The target is the head-tail joining protein from Dolichocephalovirinae.

Target sequence: MASLSKVIQRGVDTAFKAIGDIAKPGTWRQIRTTGTNAIDITGGVPIQPYTDYPLPRVVFARFKQEETDHTTITLNDQKVLFPRQDLPVEPADSDAVIDSKGRLWQVVRVMSPPADAVVICQVRAS

Starting binder sequence: SSEDDKQDKVIDKLEKLLKGFAGFYKKMKKAGGEEEEEEAEEELEKFLAELEKPPKDDAKAAKLLARIVKRLNKLQKKLEKAEKKKKKKK

In silico complex, binder last:
Amino acid sequence: MASLSKVIQRGVDTAFKAIGDIAKPGTWRQIRTTGTNAIDITGGVPIQPYTDYPLPRVVFARFKQEETDHTTITLNDQKVLFPRQDLPVEPADSDAVIDSKGRLWQVVRVMSPPADAVVICQVRAS
Amino acid sequence: SSEDDKQDKVIDKLEKLLKGFAGFYKKMKKAGGEEEEEEAEEELEKFLAELEKPPKDDAKAAKLLARIVKRLNKLQKKLEKAEKKKKKKK
Repeated sequence: MASLSKVIQRGVDTAFKAIGDIAKPGTWRQIRTTGTNAIDITGGVPIQPYTDYPLPRVVFARFKQEETDHTTITLNDQKVLFPRQDLPVEPADSDAVIDSKGRLWQVVRVMSPPADAVVICQVRAS
Repeated sequence: SSEDDKQDKVIDKLEKLLKGFAGFYKKMKKAGGEEEEEEAEEELEKFLAELEKPPKDDAKAAKLLARIVKRLNKLQKKLEKAEKKKKKKK
């Protein structure tokens, strides 16, 4: 089981290498949900600290019509794919992705692929 | 443009390959024993060796990925047959 998981991880890693420049560098922005929110109870915007992690090879893909379920996929939504091993933290729906052109994409949903070898998420531009 | 179409083809094949890895992993966890797991790992190693040779362009990348997807599907079918054979003996 562990060795199969590692072989799958190697397969994912190698597949992303094989597609060359289609996988472009990006950034995963982890929003910290713990720690000191200096609470401005007079109505100010809370400060949300974040940590940026480089992602060397990120693919943006469009959702296909048959992938649209009955829910909230919009015209601006895209699918983000990258090897799980490239991200040293657990991805969360509160996080964001910055693409190679510097555009920010809010994570809408992290999809749970088997084997924990790839991160796939639905993202939306602001 | 024809370049965008080729990139879309590669992305499509990548997604199918990732889906193939996920489906294969699920079937191995559900049905596999030590012998099937070792045999599957050896077959996967063969596929991975092909992926390590970089394709020259997007068209060749799409063809390579598509070929690996077909081999993964064959391996999944072998696992399905082995599972049914074990169920029938019991």

All structures and effects on binding described here are computed, not measured.

Let's begin with Val10→Ile and Phe21→Ile, in the binder's first helix. Together they are predicted to hurt binding greatly. Ile10 keeps valine's contacts with target Ile19 and Ile22. Ile21 still meets target Ile8 and Gly11 but loses Val12, and the binder's hold on target Thr14, Ala18 and Pro114 also slips. A flat ring may cover the surface around a glycine better than a branched chain does. The starting design remains the baseline.

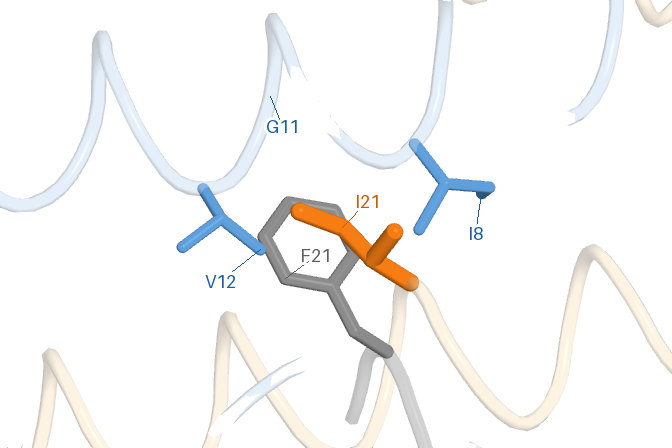
Phe21→Ile beside target Ile8, Gly11 and Val12, with the old side chain gray, the new one orange and target residues blue. Dashes in these pictures mark polar contacts in a single prediction; the text follows the consensus of the predictions, so the two can differ.

With Glu41→Tyr and Leu44→Lys in its second helix, the binder is expected to bind far worse. Both original residues rest against target Val7, whereas the variant has no reliable placement on the target. Lysine brings a charge to a nonpolar contact and tyrosine adds bulk, so either could be responsible.

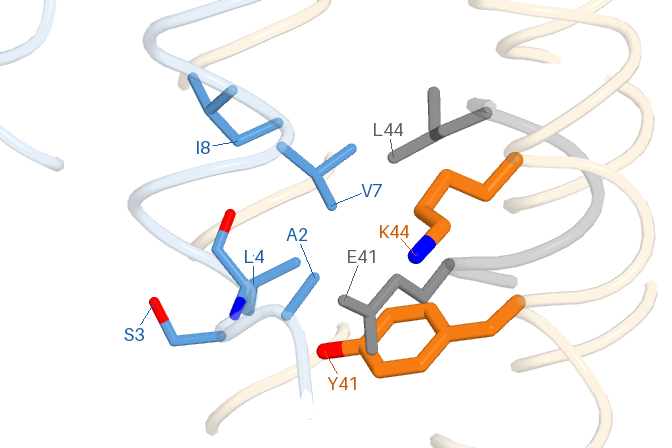
Glu41→Tyr and Leu44→Lys near target Leu4, Val7 and Ile8.

Consider Glu15→Pro and Asp58→Gly. Predicted affinity falls sharply relative to the baseline. Binder Glu15 forms a salt bridge with target Lys79, while Asp58, in the third helix, only grazes target Ile22. The variant's position is uncertain. Proline removes the charge and a backbone hydrogen bond, and glycine favors flexibility, so both may destabilize their helices.

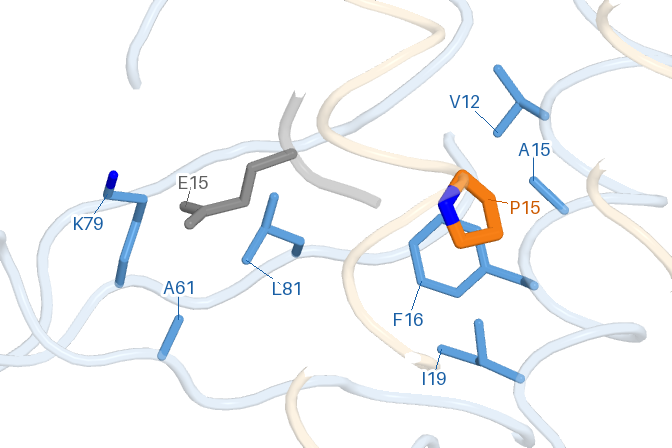
Glu15→Pro, overlaid on the baseline's pose, near target Phe16, Lys79 and Leu81.

The modelled affinity of the Phe21→His, Glu45→Pro design comes out far behind the baseline. Binder Phe21 covers target Ile8, Gly11 and Val12, and Glu45 pairs with target Arg10. No dependable complex emerges after the change. Histidine is probably too polar for that patch, and proline may distort the second helix.

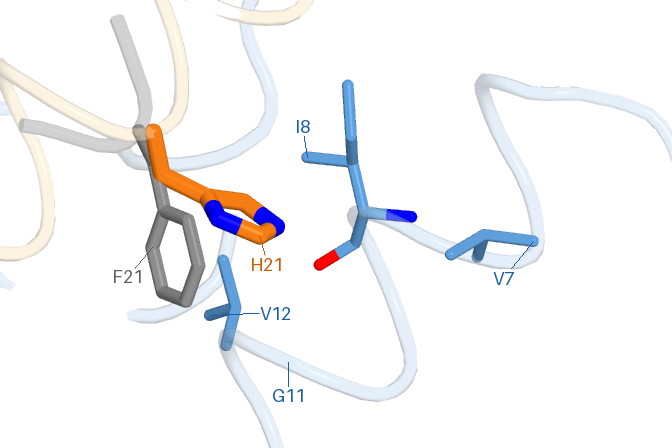
Phe21→His near target Ile8, Gly11 and Val12.

Let's turn to Ile11→Leu and Leu48→Lys. They are predicted to weaken binding severely. Binder Ile11 sits against target Ile22, Val59 and Ala61, and Leu48 lies over target Arg10 and Gly11. The variant finds no clear binding mode. Lysine beside arginine suggests repulsion, although leucine's different branching at position 11 could also matter.

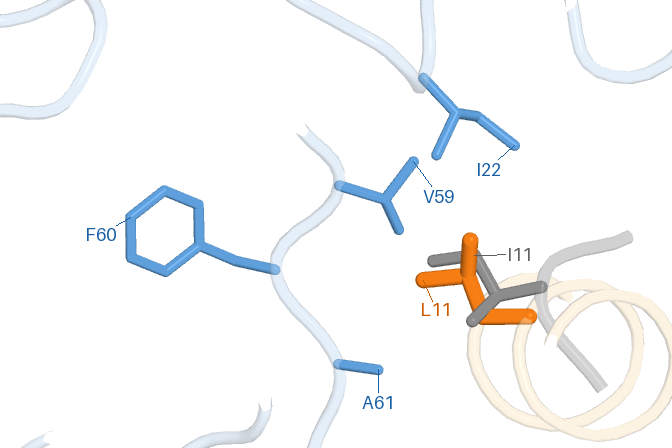
Ile11→Leu among target Ile22, Val59 and Ala61.

With Leu18→Lys and Ala61→Leu in place, the binder is expected to bind much less well. Binder Leu18 contacts target Val12 and Phe16, while binder Ala61 only brushes target Ala18. The variant cannot be placed with confidence. Burying a charge against valine and phenylalanine is a plausible cause.

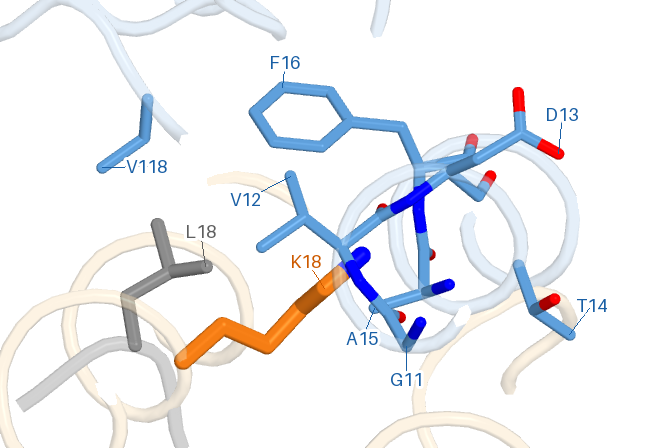
Leu18→Lys, superimposed on the baseline's pose, near target Val12, Phe16 and Val118.

Consider Phe21→Trp and Phe24→Met. Computed affinity is greatly lowered. Binder Trp21 keeps target Ile8 and Gly11 but, despite its size, misses Val12. Met24 makes no lasting contact where phenylalanine met target Leu4 and Ile8. Shape appears to matter here as well as hydrophobicity.

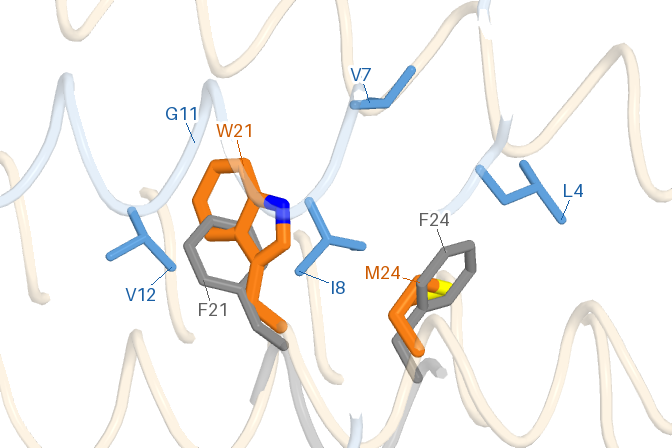
Phe21→Trp and Phe24→Met near target Leu4, Ile8, Gly11 and Val12.

The Val10→Arg, Ala61→Pro design trails the baseline widely in predicted affinity. Binder Arg10 still touches target Ile22 and trades packing on Ile19 for a hydrogen bond to its backbone. Pro61, like alanine, skims target Ala18, but binder Glu52 and Pro55 lose their contacts with target Thr14 and Ala18. The hydrogen bond may be poor payment for nonpolar packing, or proline may disturb the third helix.

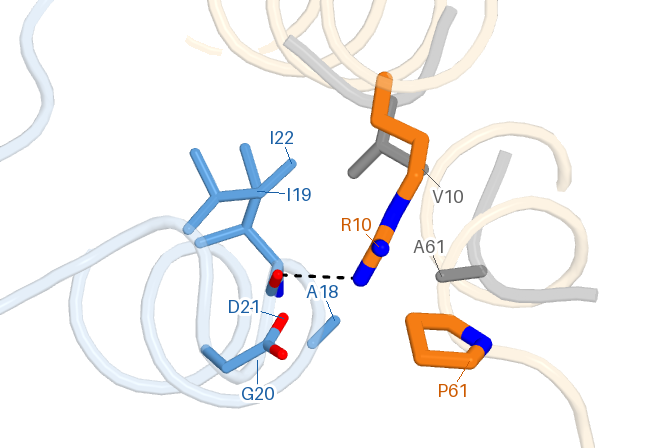
Val10→Arg and Ala61→Pro near target Ala18, Ile19 and Ile22.

Let's look at Gln7→Ile and Glu45→Gln. The predicted harm to binding is large. Binder Gln7 leans on target Ile22 and Glu45 pairs with target Arg10, but the variant has no settled pose. Glutamine cannot form that salt bridge, and isoleucine at position 7 suits a helix less well. Their effects cannot be separated.

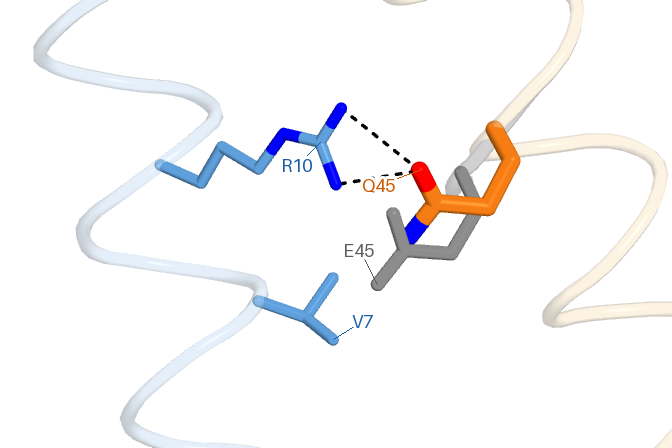
Glu45→Gln near target Val7 and Arg10.

With Phe24→Thr and Glu45→His, the binder is expected to bind far more weakly. Small, polar Thr24 gives up phenylalanine's packing on target Leu4 and Ile8. His45 only grazes target Val7 and does not pair with Arg10. New packing by binder Leu14 and Glu15 apparently cannot compensate.

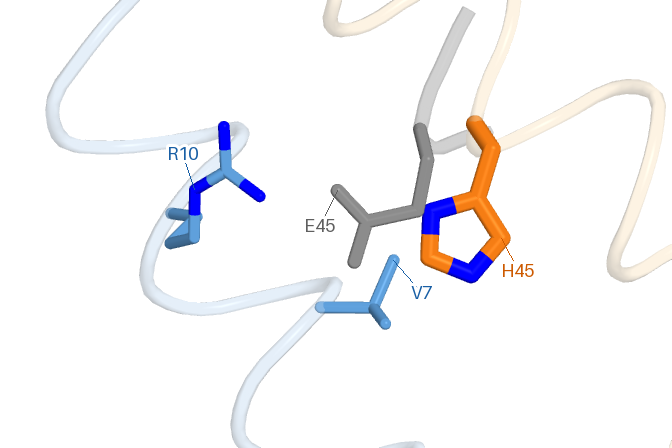
Glu45→His beside target Val7 and Arg10.

Consider Glu45→Asp and Glu52→Phe. Modelled affinity drops steeply. Both binder glutamates form salt bridges with target Arg10, and Glu52 also touches target Thr14. The variant's binding mode is unresolved. Aspartate keeps the charge with less reach, and phenylalanine removes it, so the arginine may be left without a partner.

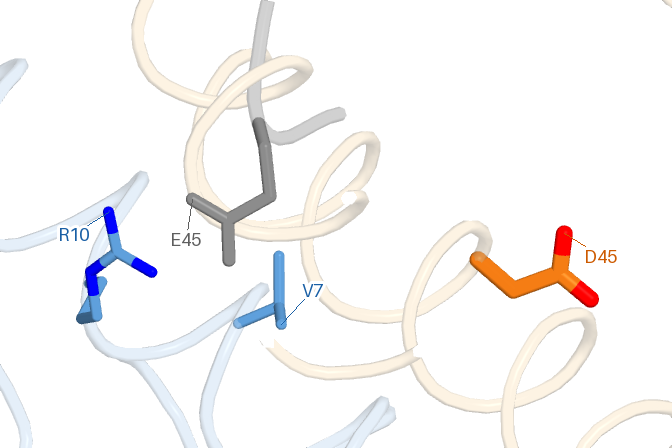
Glu45→Asp, laid over the baseline's pose, near target Val7 and Arg10.

The computed affinity of the Leu14→Phe, Glu15→Ala design comes out well below the baseline. Binder Leu14 fits against target Ala15 and Phe16, and Glu15 pairs with target Lys79. No trustworthy pose is found for the variant. The ring may crowd leucine's site, while alanine forfeits the salt bridge.

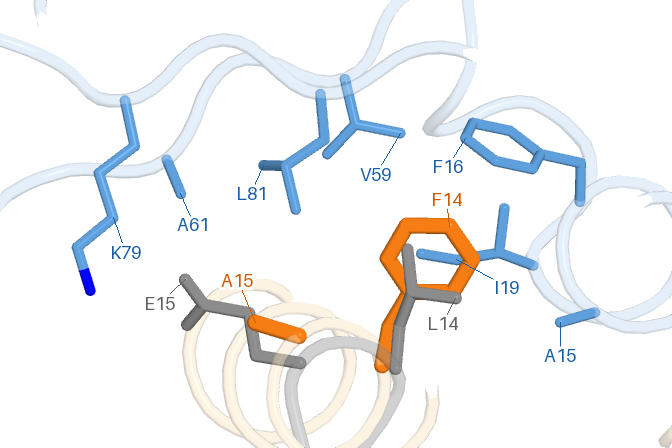
Leu14→Phe and Glu15→Ala near target Ala15, Phe16, Ile19 and Lys79.

Let's examine Gln7→Leu and Leu14→Tyr. They are predicted to impair binding greatly. The original residues contact target Ile22 and the Ala15–Phe16 patch, respectively, while the variant's placement is doubtful. Both aromatic replacements at binder position 14 accompany large losses, suggesting limited room, though neither is tested alone.

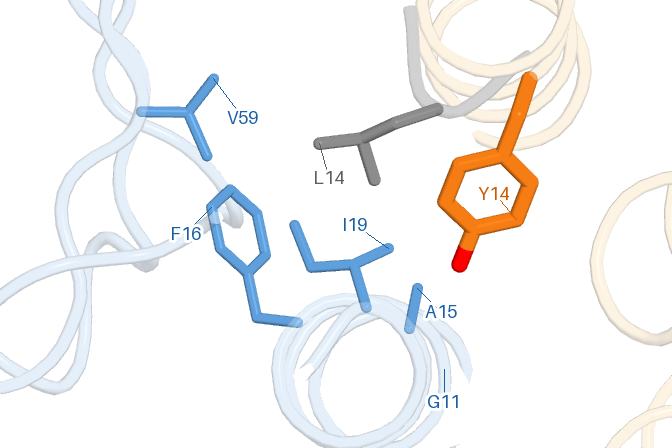
Leu14→Tyr, overlaid on the baseline's pose, near target Ala15, Phe16 and Ile19.

With Tyr25→Glu and Glu41→Leu in place, the binder is expected to bind better. Glutamate at binder position 41 touches only target Val7, whereas leucine also reaches Met1 and Leu4. Glu25 keeps tyrosine's contact with target Leu4 and exchanges Pro114 and Ala115 for Ile8, presumably through the nonpolar part of its side chain. Better coverage of the target's hydrophobic N-terminus may explain the gain, though neither substitution can take sole credit. Both are carried into the new baseline.

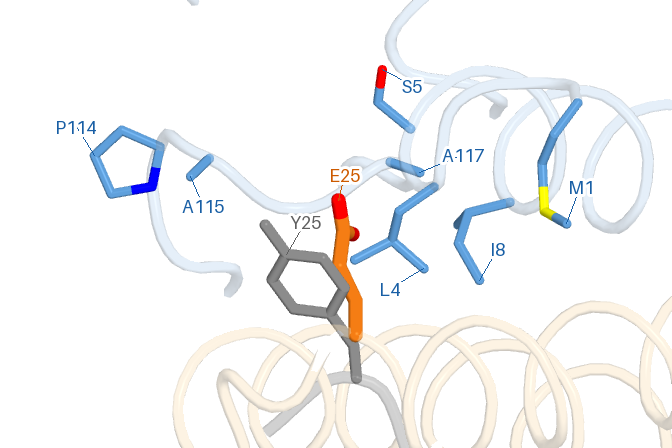
Tyr25→Glu near target Leu4, Ile8, Pro114 and Ala115.

Consider Phe21→Ile and Leu44→Gly. Relative to the new baseline, predicted affinity is lowered. This time binder Ile21 retains target Ile8, Gly11 and Val12, so a missing Val12 contact cannot explain every setback at this position. Gly44 loses leucine's contact with target Val7 and may loosen the second helix. Relief of like-charge encounters with target Glu67 and Lys79 is apparently not enough, and the baseline stands.

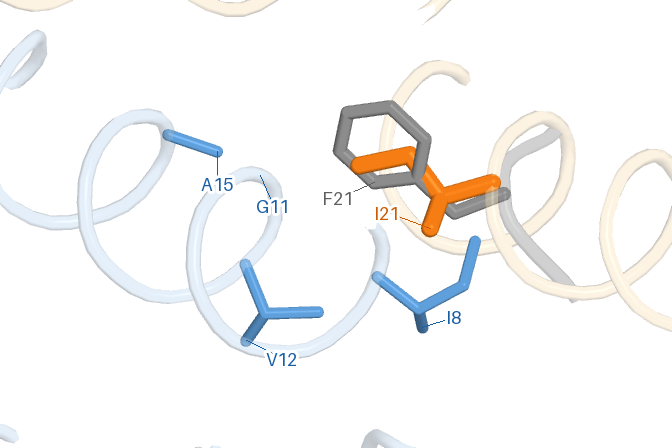
Phe21→Ile near target Ile8, Gly11, Val12 and Ala15.

The modelled affinity of the Gln7→Lys, Leu48→Ile design comes out ahead of the baseline. Binder Lys7 preserves glutamine's contact with target Ile22. In the baseline, Leu48 meets only target Gly11, but Ile48 spreads across Val7, Arg10, Gly11 and Thr14. Binder Phe24 meanwhile loses target Ile8. Isoleucine's branching plausibly fits this helical face better, although lysine may contribute. Both substitutions are kept.

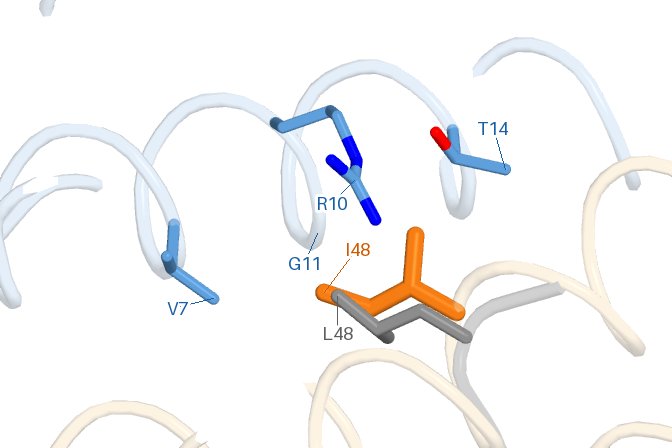
Leu48→Ile against target Val7, Arg10, Gly11 and Thr14.

This last design is the best overall. It combines Gln7→Lys, Tyr25→Glu, Glu41→Leu and Leu48→Ile, has a confidently modelled interface, and is predicted to bind far better than the start.

Final binder sequence: SSEDDKKDKVIDKLEKLLKGFAGFEKKMKKAGGEEEEEEALEELEKFIAELEKPPKDDAKAAKLLARIVKRLNKLQKKLEKAEKKKKKKK

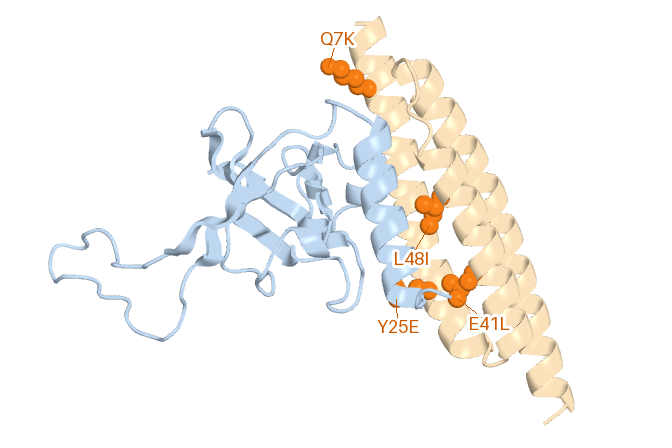
The final complex, with the target pale blue, the binder pale orange and side chains that differ from the start as orange spheres.

The predictions favor a binder whose first two helices cover the nonpolar face of the target's N-terminal helix. Because substitutions come in pairs, preferences at single positions are inferences. On the binder's first helix, aliphatic Val10, Ile11, Leu14 and Leu18 suit the surface running from target Val12 to Ile22 and onto the adjacent strands. Phenylalanine is favored at binder position 21, over target Gly11, and at 24, against target Leu4. Long, flexible Lys7 and Glu25 can pack despite their charges. On the second helix, Leu41, Leu44 and Ile48 supply aliphatic cover from target Met1 to Thr14.

Acidic side chains suit the flanks, where binder Asp8, Asp12, Glu15 and Glu52 pair with target Arg62, Lys64, Lys79 and Arg10, respectively. Binder Glu45 is also worth keeping, although it ends up against target Val7 without its salt bridge. The predictions argue against positive charges at binder positions 10, 18, 44 and 48, aromatic rings at 14, replacement of either interface phenylalanine, and proline or glycine substitutions within the helices.